Client: The target is the catalytic domain of a dual specificity phosphatase from Planctomycetaceae: MRPIIEGLVWVGNARDARSLPQLHHAGIRVVVDLAIDEPAAQLSRDLAYCRFPLMDGAEQSDSMLFLAVATVQECLKGGVPTLVACSGGMSRSPAVVAVAIARWIRD

The starting binder is a nanobody, numbered sequentially along its chain: EVQLVESGGGLVQPGGSLRLSCAASGGPISTYVIGWFRQAPGKEREFVAAILSSAGLTAYADSVKGRFTISADNSKNTAYLQMNSLKPEDTAVYYCAKKDRNSPRDWGQGTLVTVSS

In silico complex, binder last:
């Protein structure tokens, strides 16, 4: 997984979302899982796990995308270390993080 | 304390181009989310574009996608807004802003862009 804002938000793939040692080492408290094409992760009960399955591609449910962005934006506001993951970590998670950051700077 | 100074505003004809600069002093620009905003007369300040250069991330308002490009040059400690295909509705005072995880959003002084025949 790679940091987007040091100590605050990362993007990653499905393996990163399941790697408890890596999550704990980074101090991550919330995992936002966007991967409709992956089974739900099994995480330790001390982590918040928020699943908002998004299709890879242009067409999304407006409400699912909105909730994913809003959740990441609230984590940014609260200073809560968060991983945003999709299957490959290359499309959906960077896009959601970029929109959340754009909304966060507006606040 | 990092401070921002905008420059590069002016009068330009419709369809023209202009590049705005947001120069930072007192610390590296790369540690911040840098945003451009604009405020037209009688309207609220609206988001235009943002960059986090350390992560290679950019975001744009729908109204400027494909016409405007935000960038940063860390060696010059400056962010840029390249504005192409300008329209009269792009007329506004343009503001640069910075934000990090620990600080509220902080603004520059603004630079006026007028797009008129």
């Amino acid at each position: 997984m790679r940091p987007i804002i040091e100590g605050l938000v990362w993007v990653g793939n499905a393996r990163d979302a399941r790697s408890l040692p890596q999550l704990h080492h980074a101090g991550i408290r919330v995992v936002v899982d966007l991967a409709i094409d992956e089974p739900a992760a099994q995480l330790s009960r001390d982590l918040a796990y928020c699943r908002f399955p998004l299709m890879d591609g242009a067409e999304q449910s407006d409400s699912m995308l909105f909730l994913a962005v809003a959740t990441v934006q609230e984590c940014l506001k609260g200073g809560v270390p968060t991983l945003v993951a999709c299957s490959g970590g290359m499309s959906r998670s960077p896009a959601v993080v970029a929109v959340a950051i754009a909304r966060w700077i507006r606040d | 304390e990092v401070q921002l100074v905008e420059s590069g505003g002016g009068l330009v004809q419709p369809g023209g181009s202009l590049r705005l600069s947001c120069a930072a002093s007192g610390g590296p620009i790369s540690t911040y989310v840098i945003g451009w905003f604009r405020q037209a007369p009688g309207k609220e300040r609206e988001f235009v574009a943002a960059i986090l250069s350390s992560a290679g991330l950019t975001a744009y308002a729908d109204s400027v996608k494909g016409r405007f490009t935000i960038s940063a040059d860390n060696s010059k400690n400056t962010a840029y807004l390249q504005m192409n295909s300008l329209k009269p509705e792009d007329t506004a005072v343009y503001y640069c802003a910075k934000k990090d995880r620990n600080s509220p959003r902080d603004w520059g002084q603004g630079t006026l862009v007028t797009v008129s025949s």

Consultant: Every structure and binding outcome here comes from computation, and nothing is measured.

Client: What happens with Asp100Glu in the binder's CDR3?

Consultant: The mutant is inferior by the score, so the starting design remains the incumbent. Asp100 only grazes the target's Trp104, and with glutamate the prediction finds no reliable binding pose. The swap keeps the charge and adds just a methylene, and that faint contact doesn't explain the setback.

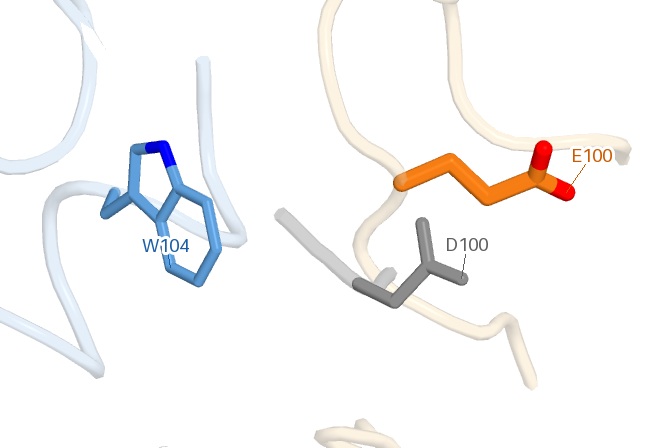
Asp100Glu overlaid on the earlier pose near the target's Trp104, with the old side chain gray, the new one orange and target residues blue. In every panel, a dashed line is a polar contact in that particular model; only those that persist from model to model count as bonds in the text.

Client: And Arg101Pro, next door?

Consultant: Computed binding goes up, making this the new incumbent. Arg101 hydrogen-bonds to the backbone of the target's Glu6, whereas proline rests against the target's Leu8, Gly79 and Trp104. A compact nonpolar ring probably suits that patch and may stiffen CDR3. The pose also shifts: the binder's Ala50, Leu52 and Leu57 gain contacts with the target helix bearing Ile101 and Ile105, while its Val33 and Phe37 lose contacts there.

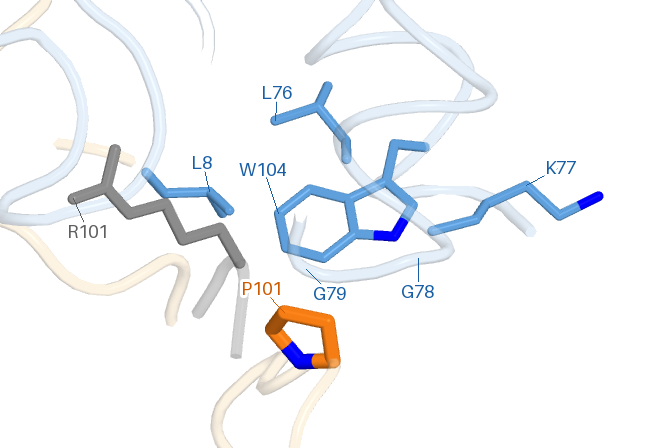
Arg101Pro, with the old binder overlaid on the new pose, near the target's Leu8, Gly79 and Trp104.

Client: How does Leu57Phe in CDR2 fare?

Consultant: It is predicted to bind more weakly, and Leu57 stays. Both side chains lie against Ala98 and Ile101 on the target helix, so the ring finds no new partner. Meanwhile the binder's Leu52 loses contact with that same isoleucine, suggesting that the bulkier ring disturbs the neighboring packing.

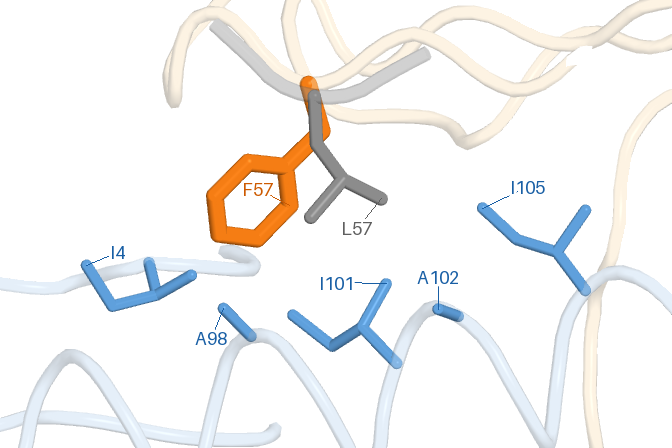
Leu57Phe beside the target's Ala98 and Ile101.

Client: What about Leu52Ala, also in CDR2?

Consultant: This mutant is superior by the score and takes over as incumbent. Leucine touches the target's Ile5 and Ile101, while alanine touches its Ile4. The binder's Ser30 now settles against the target's Glu6, with hydrogen bonds that include a backbone-to-backbone link. The binder's Ala50, Leu57 and Lys99 each give up a contact, but I infer that removing bulk lets CDR1 reach Glu6, and that this is worth more.

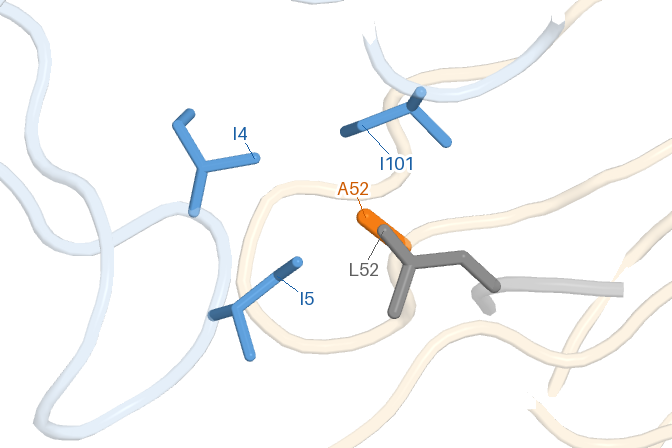
Leu52Ala near the target's Ile4, Ile5 and Ile101.

Client: What does Gly35Met do in CDR1?

Consultant: Computed binding goes down sharply, and the swap is dropped. Gly35 sits at the fringe of contact with the target's Ile105, and the methionine mutant has no dependable pose. There may simply be no room for a long side chain, even a hydrophobic one beside an isoleucine.

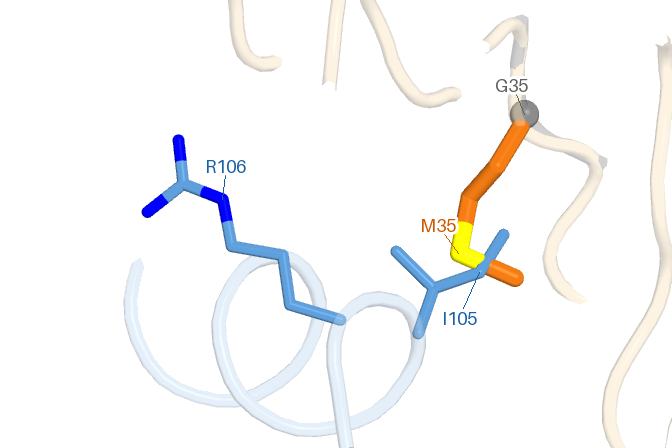
Gly35Met overlaid on the earlier pose near the target's Ile105 and Arg106.

Client: And Ala50Gly in CDR2?

Consultant: The incumbent holds, as the mutant is predicted to bind more weakly. Either residue only brushes the target's Ile105. Elsewhere, the binder's Ser54, Tyr60 and Lys99 gain hydrogen bonds, but its Ser30 lets go of the target's Glu6. The alanine methyl may help maintain the arrangement that keeps CDR1 in place.

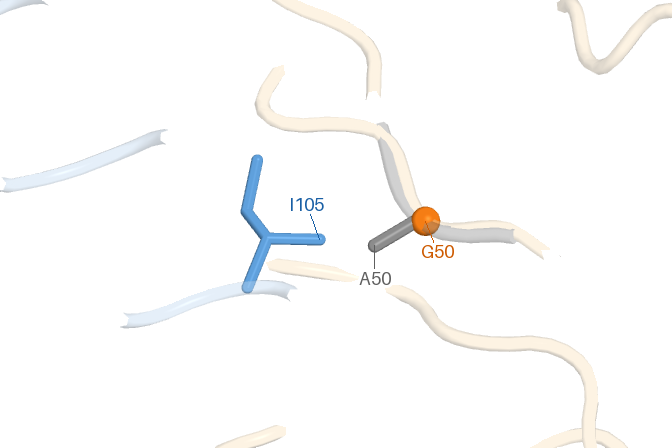
Ala50Gly, with the old binder overlaid on the new pose, near the target's Ile105.

Client: How about Ala55His, further along that loop?

Consultant: It comes out about level by the score, so alanine is kept. Ala55 leans on Ile4 in the target's strand. Histidine makes no lasting contact, and the binder's Ser54 also leaves Ile4. These small contacts appear dispensable.

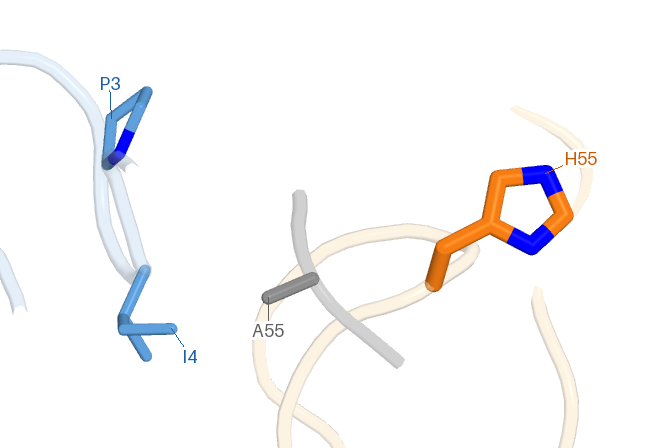
Ala55His near the target's Pro3 and Ile4.

Client: What about Ala55Thr?

Consultant: That one is inferior by the score and is set aside. Threonine keeps the packing on the target's Ile4 and adds a hydrogen bond to its backbone, while the binder's Phe47 and Ala59 gain contacts with the target helix. However, the binder's Ser30 loses its hold on the target's Glu6. That loss, which the histidine mutant avoids, plausibly outweighs the gains.

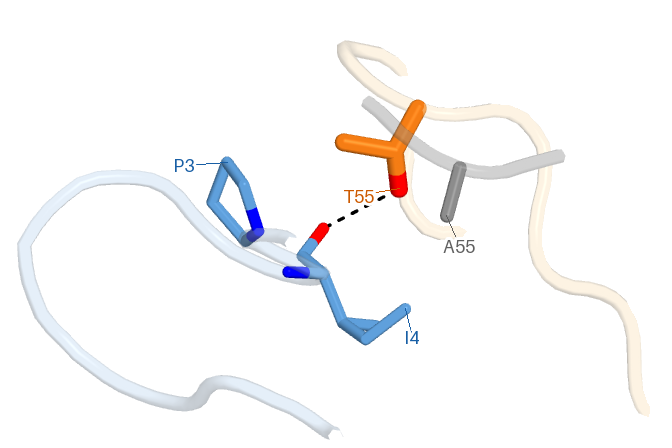
Ala55Thr near the target's Pro3 and Ile4.

Client: Back in CDR3, what does Pro101Asp give?

Consultant: It is predicted to bind far more weakly, so proline stays. The ring nestles against the target's Leu8, Gly79 and Trp104, whereas aspartate yields no trustworthy pose. Moving a carboxylate out of water onto a largely nonpolar patch is probably costly, and the loop also loses proline's rigidity.

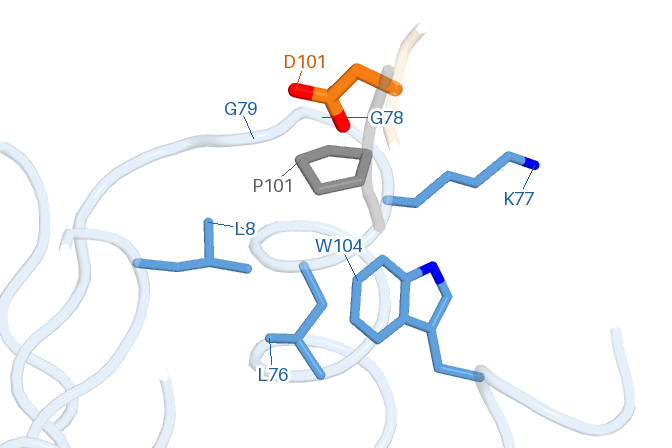
Pro101Asp overlaid on the earlier pose near the target's Leu8, Gly79 and Trp104.

Client: And Ser30Trp in CDR1?

Consultant: Computed binding is essentially unchanged, and so is the incumbent. Tryptophan lacks serine's additional hydrogen bond to the target's Glu6, but retains the packing and the backbone-to-backbone bond. This suggests that the placement of the main chain matters more here than the side chain.

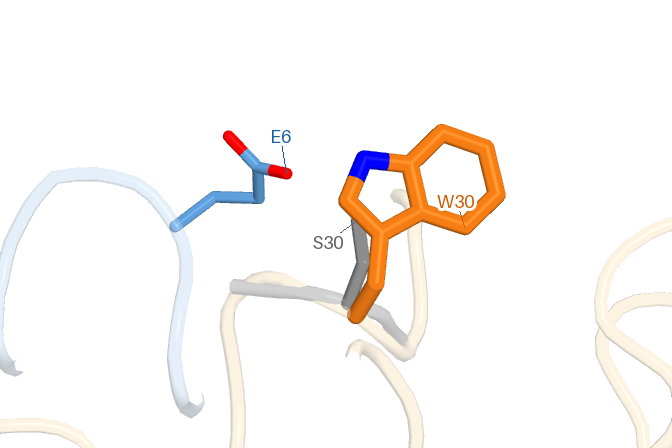
Ser30Trp beside the target's Glu6.

Client: What follows from Arg105His in the binder's CDR3?

Consultant: Computed binding goes down, and arginine is retained. It packs against the target's Ile105 and hydrogen-bonds to the backbone of the target's Ile105 and Arg106. Histidine, shorter and mostly uncharged, keeps no stable contact, probably because it cannot reach. The pose shifts as well, with the binder's Thr31 and Tyr32 replacing Ser30 at the target's Glu6.

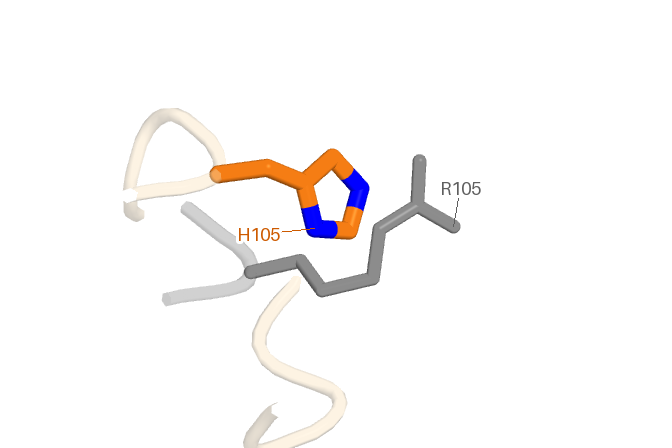
Arg105His, with the old binder overlaid on the new pose and no target residue near enough to draw.

Client: How does Lys99Gln do in the same loop?

Consultant: It is far inferior by the score, leaving the incumbent in place. Lys99 lies against the target's Trp104 and Ile105 and hydrogen-bonds to the backbone of Trp104. Glutamine gives no convincing pose. Lysine likely serves twice over, with a hydrocarbon stem for packing and a positive tip for the carbonyls exposed at the helix end.

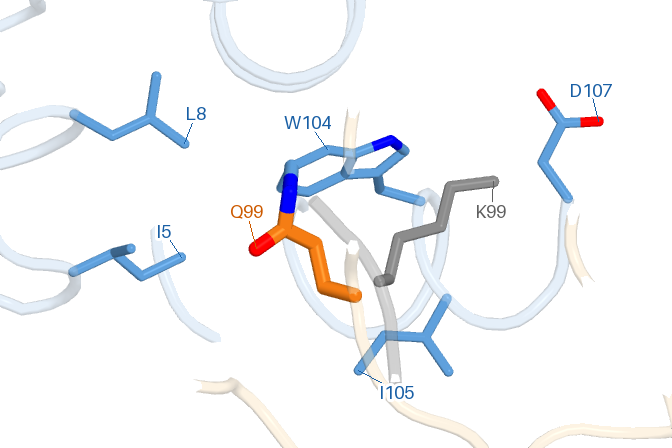
Lys99Gln near the target's Trp104, Ile105 and Asp107.

Client: What about Ile34Phe in CDR1?

Consultant: The score shows no real difference, so Ile34 stays. Both residues make only glancing contact with the target's Ile105. The binder's Phe47 gains the target's Ala102, and its Ser54 trades packing on the target's Ile4 for a hydrogen bond to that residue's backbone. Position 34 usually faces a nanobody's core, which may be why it matters little to this interface.

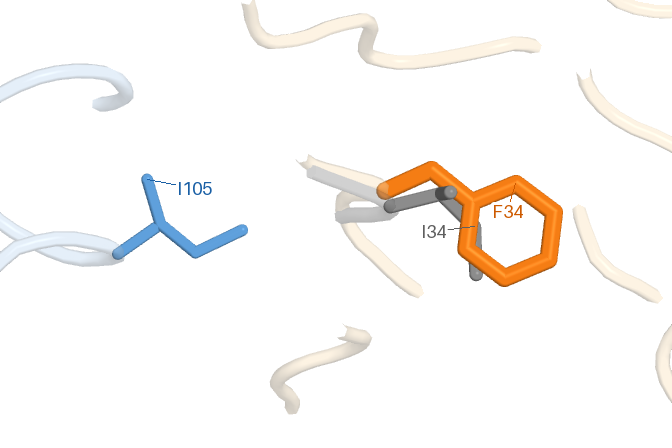
Ile34Phe near the target's Ile105.

Client: And Asp100Glu, this time on the current incumbent?

Consultant: Here it is predicted to bind more tightly and becomes the incumbent. Glutamate, like aspartate, hardly meets the target's Trp104. But the binder's Asn102 gains hydrogen bonds to the backbone of the target's Lys77 and Gly78, and its Lys99 gains one to the backbone of the target's Asp107. The binder's Arg105 loses its bond to the target's Arg106. The benefit seems to come through loop shape. Since the same swap hurts the starting design, it apparently depends on Arg101Pro, Leu52Ala or both.

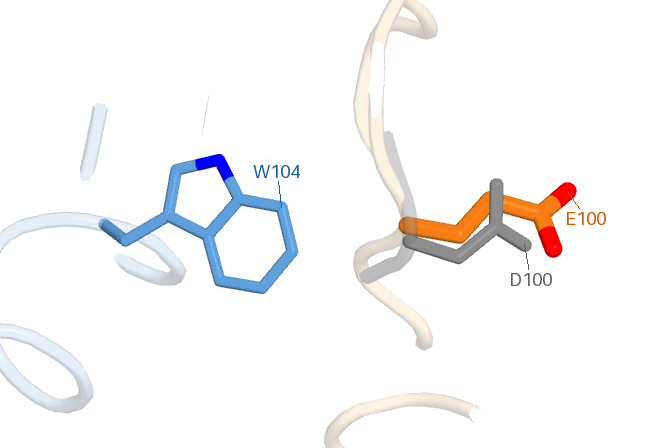
Asp100Glu near the target's Trp104.

Client: What does Arg105Lys do to the binder?

Consultant: Computed binding holds steady, and the incumbent keeps arginine. Lysine preserves both the packing and the backbone hydrogen bond at the target's Ile105. It also bonds to the backbone of the target's Asp107, which the binder's Lys99 releases. Taken with the histidine result, this suggests that either long, positive side chain will serve.

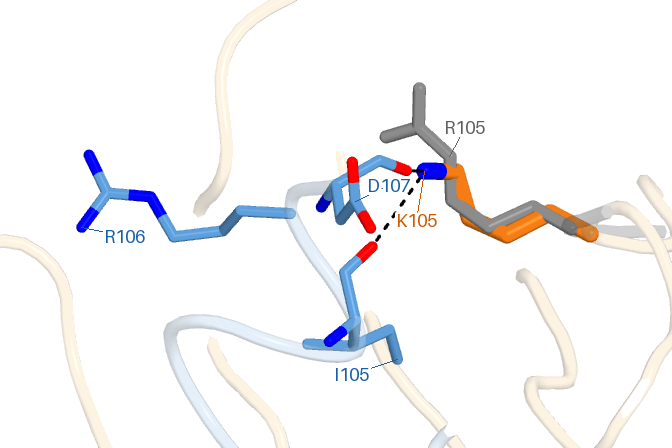
Arg105Lys near the target's Ile105, Arg106 and Asp107.

Client: And Tyr32Phe in CDR1?

Consultant: It ties, roughly, by the score and isn't adopted. Either ring just skims the target's Ile5, so the hydroxyl seems to contribute little. The binder's Arg105 regains its hydrogen bond to the backbone of the target's Arg106, with no evident benefit.

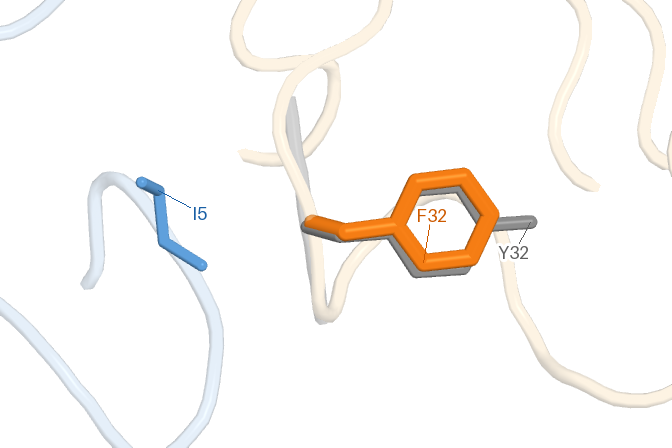
Tyr32Phe near the target's Ile5.

Client: How about Ala97Ser, at the base of CDR3?

Consultant: Computed binding goes down steeply, so alanine remains. Ala97 has only marginal contact with the target's Ile105, and serine has none that persists. The binder's Phe37 loses that isoleucine, and its Ala52 and Leu57 lose the target's Ile4, though Leu57 picks up the target's Ile101. A hydroxyl may unsettle the packing beneath the binding face, but the residue's own contacts don't account for so large a drop.

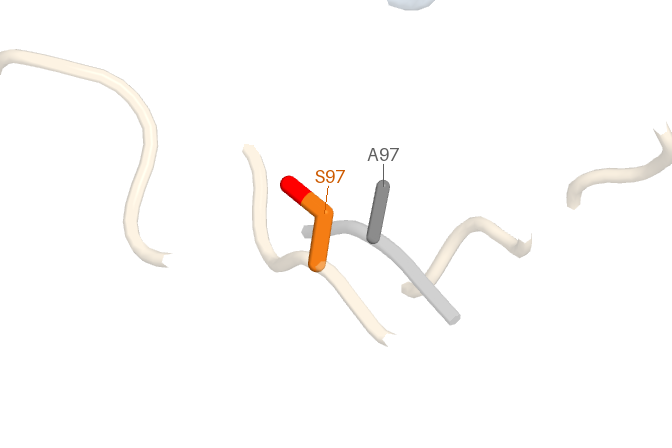
Ala97Ser, with no target residue near enough to draw.

Client: What happens with Pro101Arg, restoring the original residue?

Consultant: The mutant is predicted to bind much more weakly, and proline is kept. Arginine still touches the target's Leu8 and Gly79 and bonds to the backbone of its Gly7, but misses its Trp104. The binder's Asn102 also loses the target's Lys77 and Gly78, while its Arg105 regains the bond to the target's Arg106. Proline probably both fits the patch and holds the loop where Asn102 can engage.

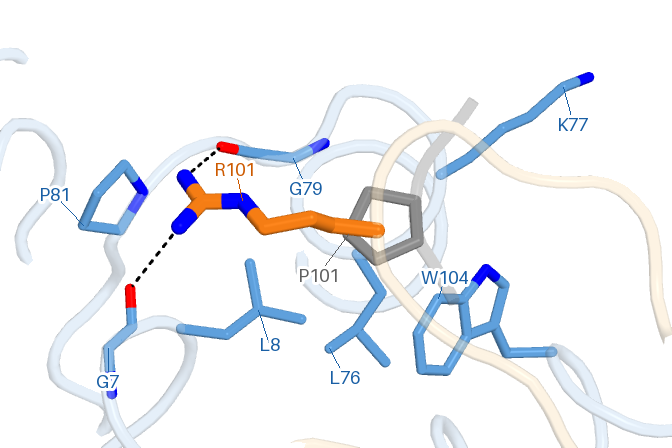
Pro101Arg near the target's Gly7, Leu8, Gly79 and Trp104.

Client: Which design is best overall?

Consultant: The one carrying Leu52Ala + Asp100Glu + Arg101Pro. It is far superior to the start by the score, and its interface is predicted with confidence. Its sequence is: EVQLVESGGGLVQPGGSLRLSCAASGGPISTYVIGWFRQAPGKEREFVAAIASSAGLTAYADSVKGRFTISADNSKNTAYLQMNSLKPEDTAVYYCAKKEPNSPRDWGQGTLVTVSS

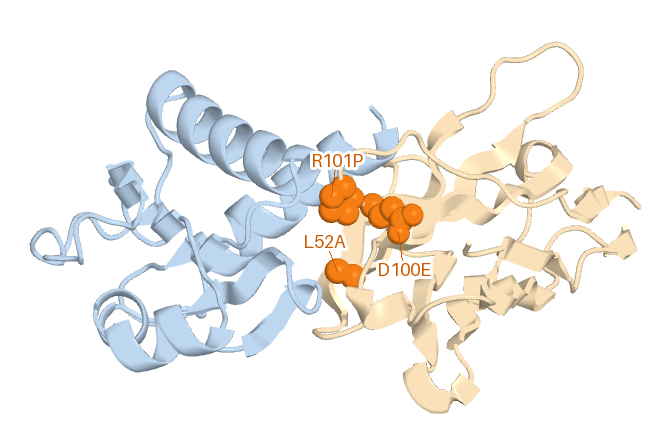
The final complex, with the target pale blue, the binder pale orange and the side chains that differ from the start as orange spheres.

Client: So what does this target want from a binder?

Consultant: The predictions favor nonpolar cover for the target's helix around Ile101, Trp104 and Ile105, and for its strand at Ile4 and Ile5. The binder's Val33, Phe37, Phe47, Ala50 and Leu57 supply much of that, with a small residue at 52 beside the strand. Binder position 101 does best with proline against the target's Leu8, Gly79 and Trp104. At the helix end, the predictions favor lysine at binder position 99 and arginine or lysine at 105.

Backbone hydrogen bonds secure the edges, from binder position 30 to the target's Glu6 and from the binder's Asn102 to the target's Lys77 and Gly78. Glutamate at binder position 100 appears to support the latter, but helps only with the other retained swaps in the background.

On the binder, the predictions argue against bulk at 35, 52 or 57, charge at 101, shorter neutral residues at 99 or 105, serine at 97, and swaps such as Ala50Gly or Ala55Thr that gain local bonds while pulling CDR1 away from the target's Glu6.